Designing a minibinder against a RelE/StbE family toxin

The surface this binder covers belongs to a bacterial addiction module toxin of the RelE/StbE family. It spans a strand and neighbouring helices, with hydrophobic side chains bordered by lysines, an arginine and several acidic residues.

Target sequence: MVHPPCIGYEIIFSDEAKKALKKLDDQIISKIFKKTKQLRSEQACALNIKKLKSKNNLYRLRVGDYRIIYSIEHAKVIIYIIDIGHRRDIYNKMDRRLKLMSL

Starting binder, 66 residues: QPEKLSEDELPRNTIARIRALMDYSEREEAERKAAKGKSKAAAAGALSKEERDRRFNGIFQYYLDQ

This is the structural model for those sequences.
């Protein structure tokens, strides 16, 4: 409902997202990879997604206690994973990032 | 009901390959910070950031294609 499935889109992780993955247990990484893969299929309709900002195509995907912040770049056919974090930490990081982006 | 094939379980070597790449990248960054100067960057065999990014993306793309 929040956005249609991004069938066939490439998934790209930002440096911050890769840095965050280093800190996680393999079991959590496995869940995150599985759920992000589902963004590319009709299974996306079962995912817990919230739209954060309309003008940036910015979304949040919930995976257990973790949140994945991503954007959809339709012209490039890319899902860009901006950041990954625990629910307690992610909003502080997101606020700083959005402030730096002058949004 | 879903089969417990590649879809339900991330291939273990995919995660291991990504961790190895991330550990390599972390060591490279720490060595650069510790060196303070520039010097022996990477002359022989160290991977550029672009190459590390490309390898990360390739490993994950292979997973996506499973």
């Amino acid at each position: 409902m929040v956005h249609p499935p991004c069938i066939g889109y490439e998934i790209i992780f930002s440096d911050e997202a890769k840095k965050a993955l280093k800190k996680l247990d393999d079991q959590i990484i496995s869940k995150i990879f599985k759920k992000t893969k589902q963004l590319r299929s009709e299974q996306a309709c079962a995912l817990n997604i919230k739209k954060l900002k309309s003008k940036n195509n910015l979304y949040r995907l919930r995976v257990g206690d973790y949140r994945i912040i991503y954007s959809i770049e339709h012209a490039k056919v890319i899902i860009y994973i901006i950041d990954i974090g625990h629910r307690r930490d992610i909003y502080n990081k997101m606020d700083r990032r959005l402030k730096l982006m002058s949004l | 009901q879903p089969e417990k094939l590649s879809e339900d379980e991330l291939p273990r070597n995919t995660i291991a390959r990504i961790r190895a790449l991330m550990d390599y990248s972390e060591r490279e960054e720490a060595e650069r910070k510790a060196a303070k100067g520039k010097s022996k960057a990477a002359a022989a065999g160290a991977l550029s950031k672009e190459e590390r990014d490309r390898r990360f993306n390739g490993i994950f793309q292979y997973y996506l294609d499973q």

The binder meets this surface with its first and third helices. Every structure and outcome here is computed, not measured. Each round is compared with the parent sequence, meaning the best design so far, and substitutions are always in the binder.

Round 1. Should Q61L/Q66G be avoided? Q61 grazes the target's E10 and R40, and Q66, in a loop, brushes its K37.

Result: Yes, predicted binding drops sharply, and no reliable pose emerges. Such light contacts do little to explain the loss, which could come from either substitution.

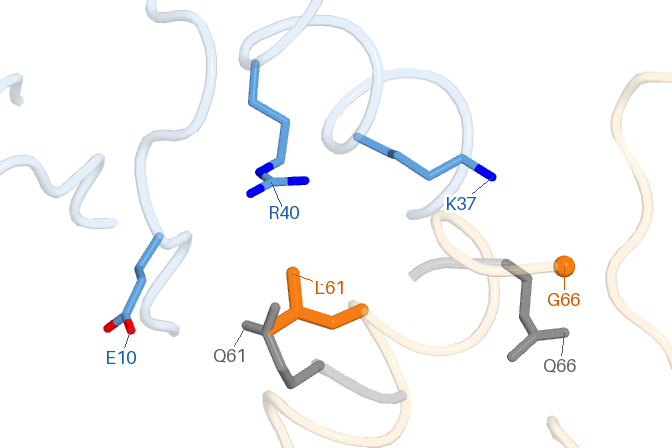
Q61L/Q66G near target E10, K37 and R40, with old side chains gray, new ones orange and target residues blue. Dashes in these pictures mark polar contacts in a single prediction; the text follows the consensus of the predictions, so the two can differ.

Round 2. Would Q61S alone bind better or worse than the parent sequence? It shortens the polar side chain beside target E10 and R40.

Result: Worse, in the prediction, with no dependable placement. The glutamine's faint contacts offer no clear reason.

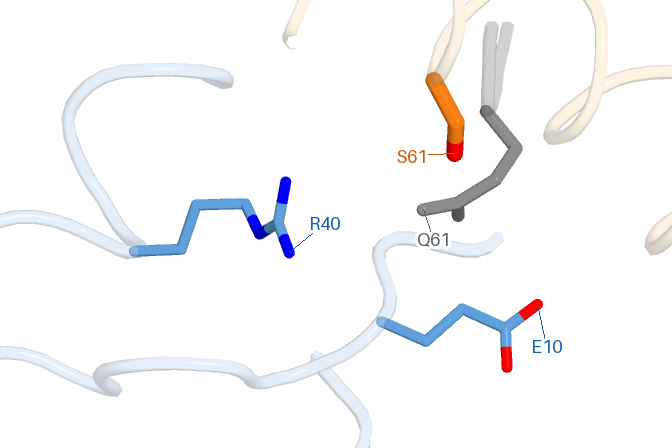
Q61S beside target E10 and R40.

Round 3. Is F60L beneficial, detrimental or neutral? F60, in the third helix, rests against the target's hydrophobic I11, F13 and F33.

Result: Detrimental to predicted binding. Leucine reaches the same three residues, but probably fills the space less well than a phenyl ring. New contacts elsewhere, including a salt bridge from binder D23 to target K22, do not compensate, and binder Y63 loses its packing against target K37.

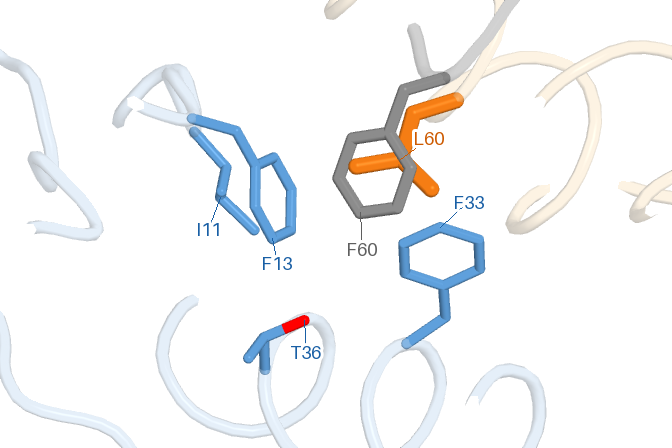
F60L among target I11, F13, F33 and T36.

Round 4. Should F60W/L64I be avoided? F60 covers that hydrophobic patch, while L64, a turn along the helix, lies against target I11, K37 and R40.

Result: Yes, modelled binding falls steeply and the pose becomes uncertain. Tryptophan may be too bulky, or the branched isoleucine may suit the helix poorly.

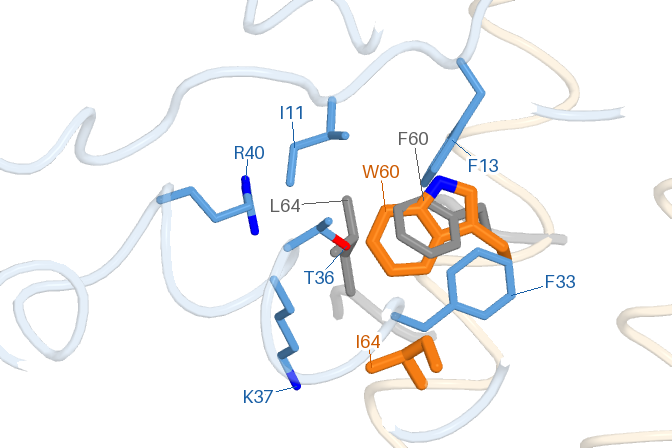
F60W/L64I with target I11, F13, F33, T36, K37 and R40.

Round 5. Would K49M/L64W bind better or worse? K49 forms a salt bridge with target D15, and L64 sits between the target's I11, K37 and R40.

Result: Much worse, as computed, without a trustworthy pose. The pair removes a charge partner and adds a large ring, and either could be costly.

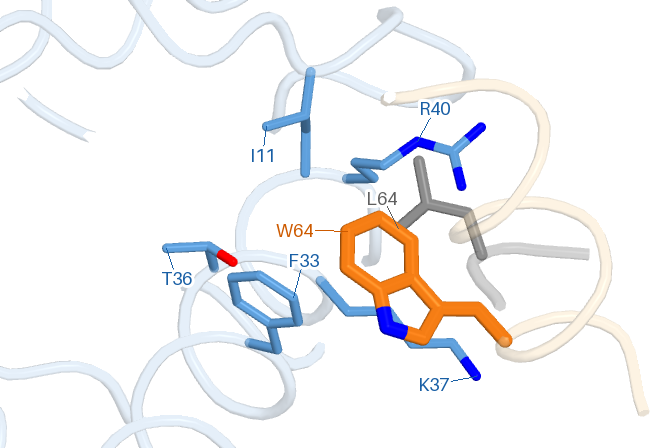
L64W near target I11, F33, T36, K37 and R40.

Round 6. Which label fits F60H: beneficial, detrimental or neutral? It puts a smaller, polar ring where phenylalanine meets target I11, F13 and F33.

Result: Strongly detrimental in the model, which cannot place the binder with confidence. Burying histidine's nitrogens against a greasy patch is probably unfavorable.

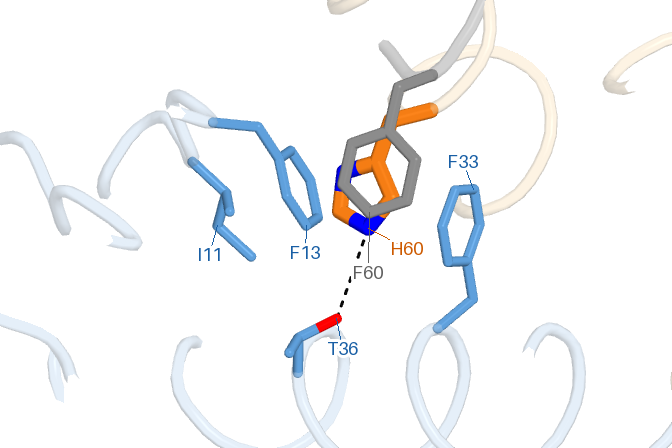
F60H among target I11, F13, F33 and T36.

Round 7. Should F56L/N57I be avoided? F56 leans on target F13 and K18, while N57 only skims its I12 and K18.

Result: Yes, expected binding is far weaker, and no convincing complex forms. Losing an aromatic ring beside target F13 is a plausible cause, though N57I may contribute.

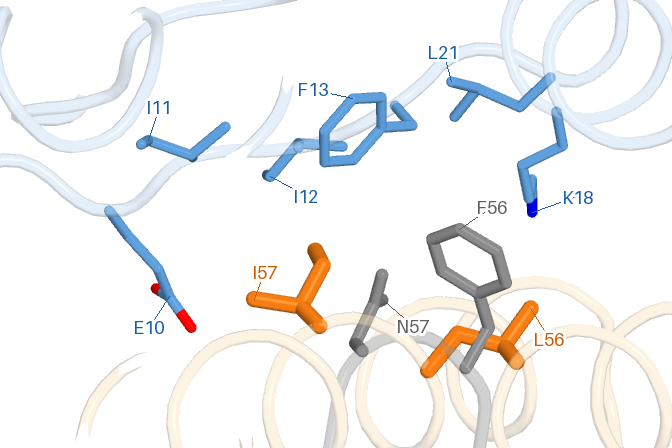
F56L/N57I with target E10, I11, I12, F13, K18 and L21.

Round 8. Would M22S/F60Y bind better or worse? Binder M22 lies along target K22, and F60 occupies the hydrophobic patch.

Result: Far worse, by prediction, with the pose unresolved. Tyrosine may force a hydroxyl into nonpolar surroundings, while serine gives up most of methionine's packing surface. Their effects cannot be separated.

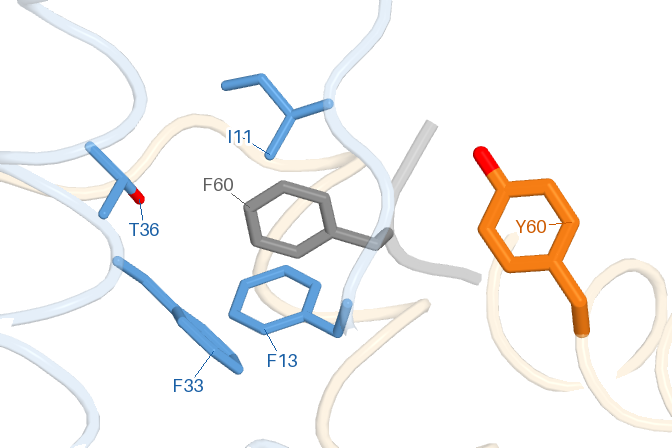
F60Y, overlaid on the parent pose, with target I11, F13, F33 and T36.

Round 9. Is L10Q/R19A beneficial, detrimental or neutral? L10 has no lasting target contact. R19, in the first helix, hydrogen bonds to the backbone of target K22 and L24, and both packs and forms a salt bridge with D26.

Result: Heavily detrimental to computed binding, leaving no reliable pose. Alanine can make none of arginine's polar links, although L10Q might also disturb the binder's fold.

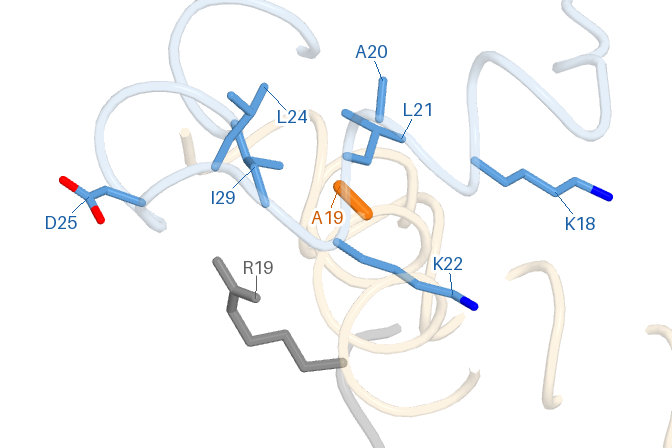
R19A, overlaid on the parent pose, near target K18, L21, K22, L24 and D25.

Round 10. Should E7I/Y63E be avoided? E7 glances off target K34, and Y63 packs against its F33 and K37.

Result: Yes, predicted binding plunges and the placement is doubtful. Glutamate might seem a match for target K37, but it cannot cover F33 as a ring does. E7I also removes an acid near a lysine, so the cause remains open.

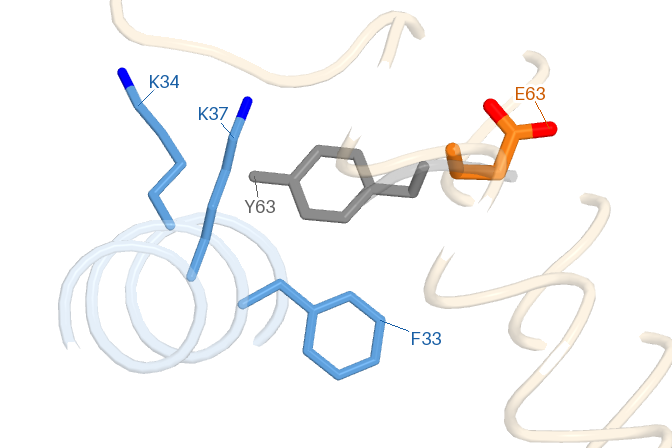
Y63E beside target F33, K34 and K37.

Round 11. Would D8E/N57I bind better or worse? D8 makes a salt bridge with target K34, and N57 lightly touches its I12 and K18.

Result: Much worse in the model, with no settled pose. D8E keeps its charge, and N57I appears in round 7 too, so suspicion falls on the isoleucine without proving it responsible.

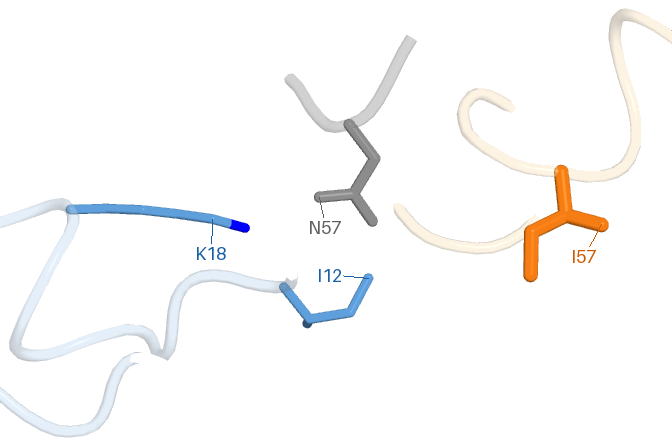
N57I, overlaid on the parent pose, near target I12 and K18.

Round 12. How does R19A rate alone: beneficial, detrimental or neutral? It removes the arginine linking to target D26 and the backbone of K22 and L24.

Result: Severely detrimental, as predicted, and the pose is again uncertain. This substitution is enough by itself to account for round 9, suggesting that the arginine anchors the first helix.

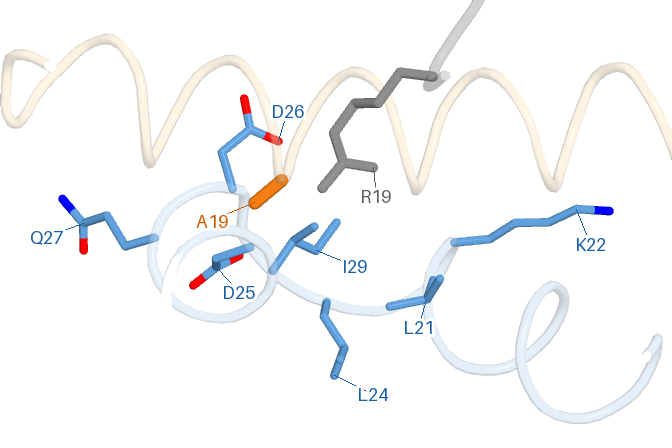
R19A, overlaid on the parent pose, near target K22, L24, D25 and D26.

Round 13. Should L10T/R19Y be avoided? L10 makes no consistent contact, while R19 holds that same polar network on the target.

Result: Yes, modelled binding is far poorer, with no credible pose. Tyrosine offers bulk but no positive charge for target D26, a likely problem even though L10T changes alongside it.

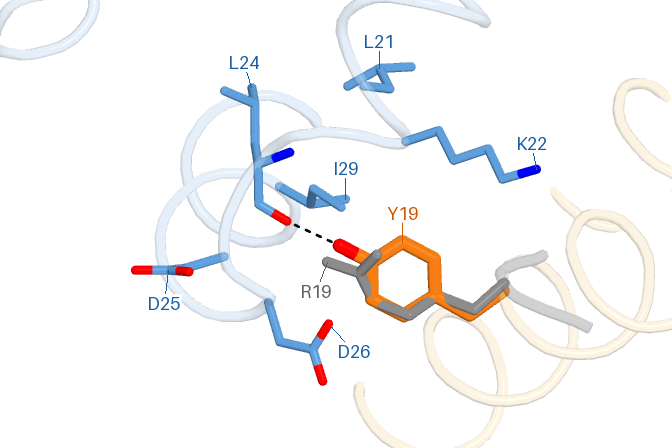
R19Y with target L21, K22, L24, D25, D26 and I29.

Round 14. Would N13L/Q61S bind better or worse? N13, in the first helix, has no steady hold on the target, and Q61 grazes target E10 and R40.

Result: Better, by prediction, and this becomes the parent sequence. S61 hydrogen bonds to target E10, and binder L64 gains a backbone hydrogen bond with target R40. Since Q61S alone fares worse, the gain appears to need N13L. L13 makes no steady target contact either, but leucine may stabilize the binder's helix.

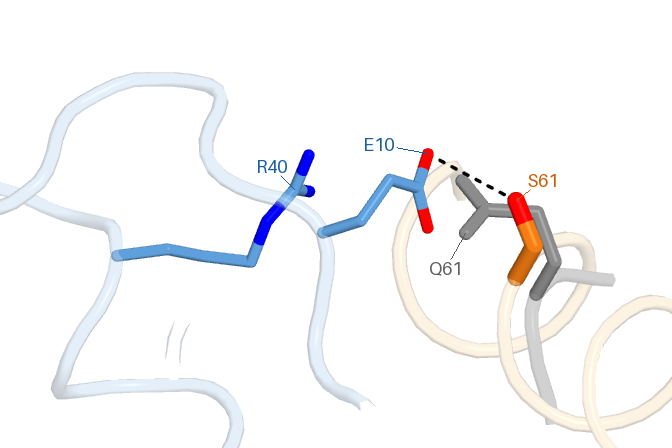
Q61S next to target E10 and R40.

Round 15. Is K49M beneficial, detrimental or neutral? K49, in the third helix, pairs with the negative charge of target D15.

Result: Detrimental to expected binding, so lysine stays. Methionine only brushes D15, and new packing between binder N57 and target I12 apparently cannot replace the salt bridge.

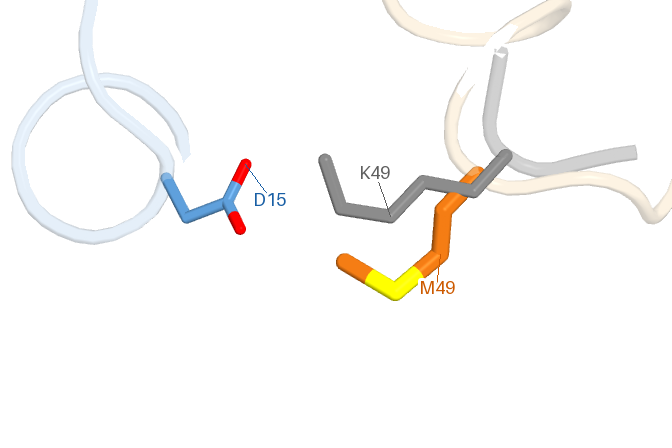
K49M beside target D15.

Round 16. Should P11V be avoided? Binder P11 sits in the first helix, against target S30.

Result: No, it greatly boosts predicted binding and joins the parent sequence. Valine keeps the S30 contact and also reaches target F33. Binder E7 now packs against target K34 and forms a salt bridge with K37, although L64 loses its backbone bond to target R40. Extra hydrophobic cover probably helps, and replacing proline may let the helix settle better.

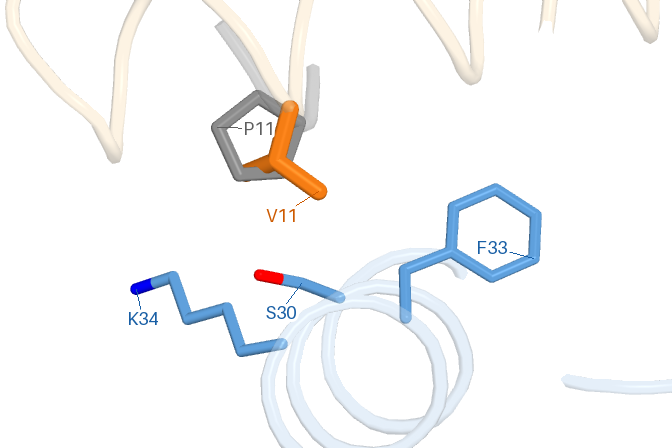
P11V near target S30, F33 and K34.

Round 17. Would E28M/F56Y bind better or worse? E28 has no regular target contact, and F56 rests on target F13 and K18.

Result: Better, as computed, and both are carried forward. Y56 keeps the same partners, and M28 still makes no steady contact. Binder I15 and M22 lose their packing on target D26 and K22, respectively. These contacts do not explain the gain, and neither substitution can be credited alone.

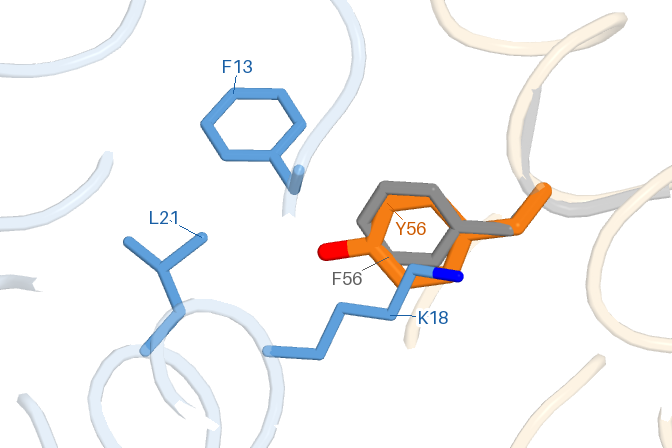
F56Y with target F13, K18 and L21.

Round 18. Is D8P/Y56H beneficial, detrimental or neutral? D8 forms the salt bridge with target K34, and Y56 covers its F13 and K18.

Result: Strongly detrimental in the prediction, with no reliable pose, so neither is kept. Proline removes the charge and may strain the helix, while histidine offers less hydrophobic surface.

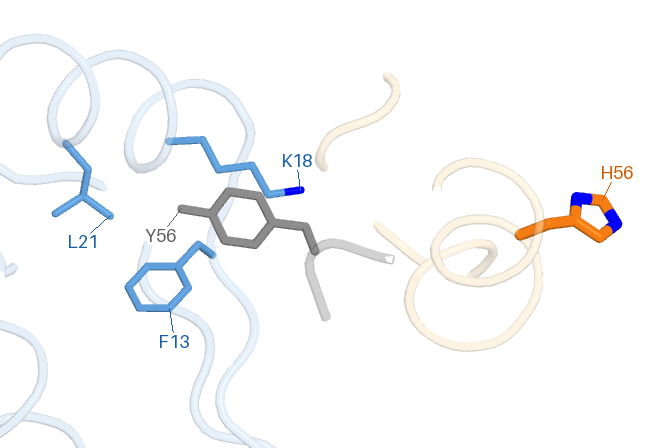
Y56H, overlaid on the parent pose, with target F13, K18 and L21.

The best design is the one from round 17, carrying P11V/N13L/E28M/F56Y/Q61S. It has a confidently modelled interface and is predicted to bind far better than the starting binder.

Final sequence: QPEKLSEDELVRLTIARIRALMDYSERMEAERKAAKGKSKAAAAGALSKEERDRRYNGIFSYYLDQ

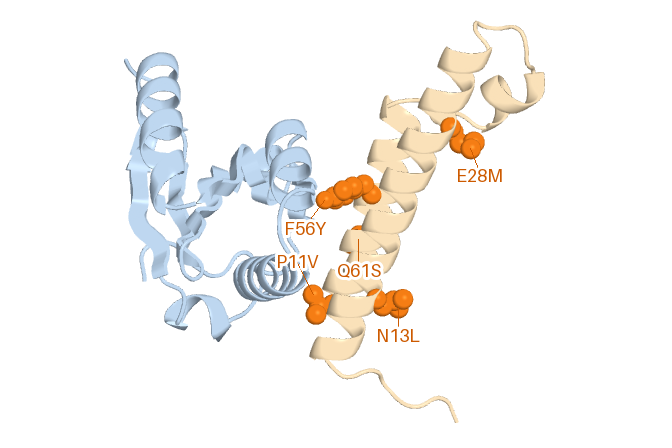
The final complex, with the target pale blue, the binder pale orange and side chains that differ from the start as orange spheres.

The predictions favor close hydrophobic cover of the target's I11, F13 and F33. Binder position 60 does best as phenylalanine, with leucine and histidine both falling short. Valine at 11 extends the cover over target F33, alongside binder I15, I18 and Y63. A phenylalanine or tyrosine at 56 and leucine at 64 complete the patch, though their alternatives are tested only in pairs.

Around that core, the predictions favor complementary polar groups: arginine at 19 for target D26 and the nearby backbone, lysine at 49 for target D15, and acids at 7, 8 and 53 facing the target's lysines. Serine at 61 can reach target E10, but is favored only in company with leucine at 13. The clearest things to avoid are stripping the positive charge from 19 or 49, putting a smaller or more polar side chain at 60, and keeping proline at 11.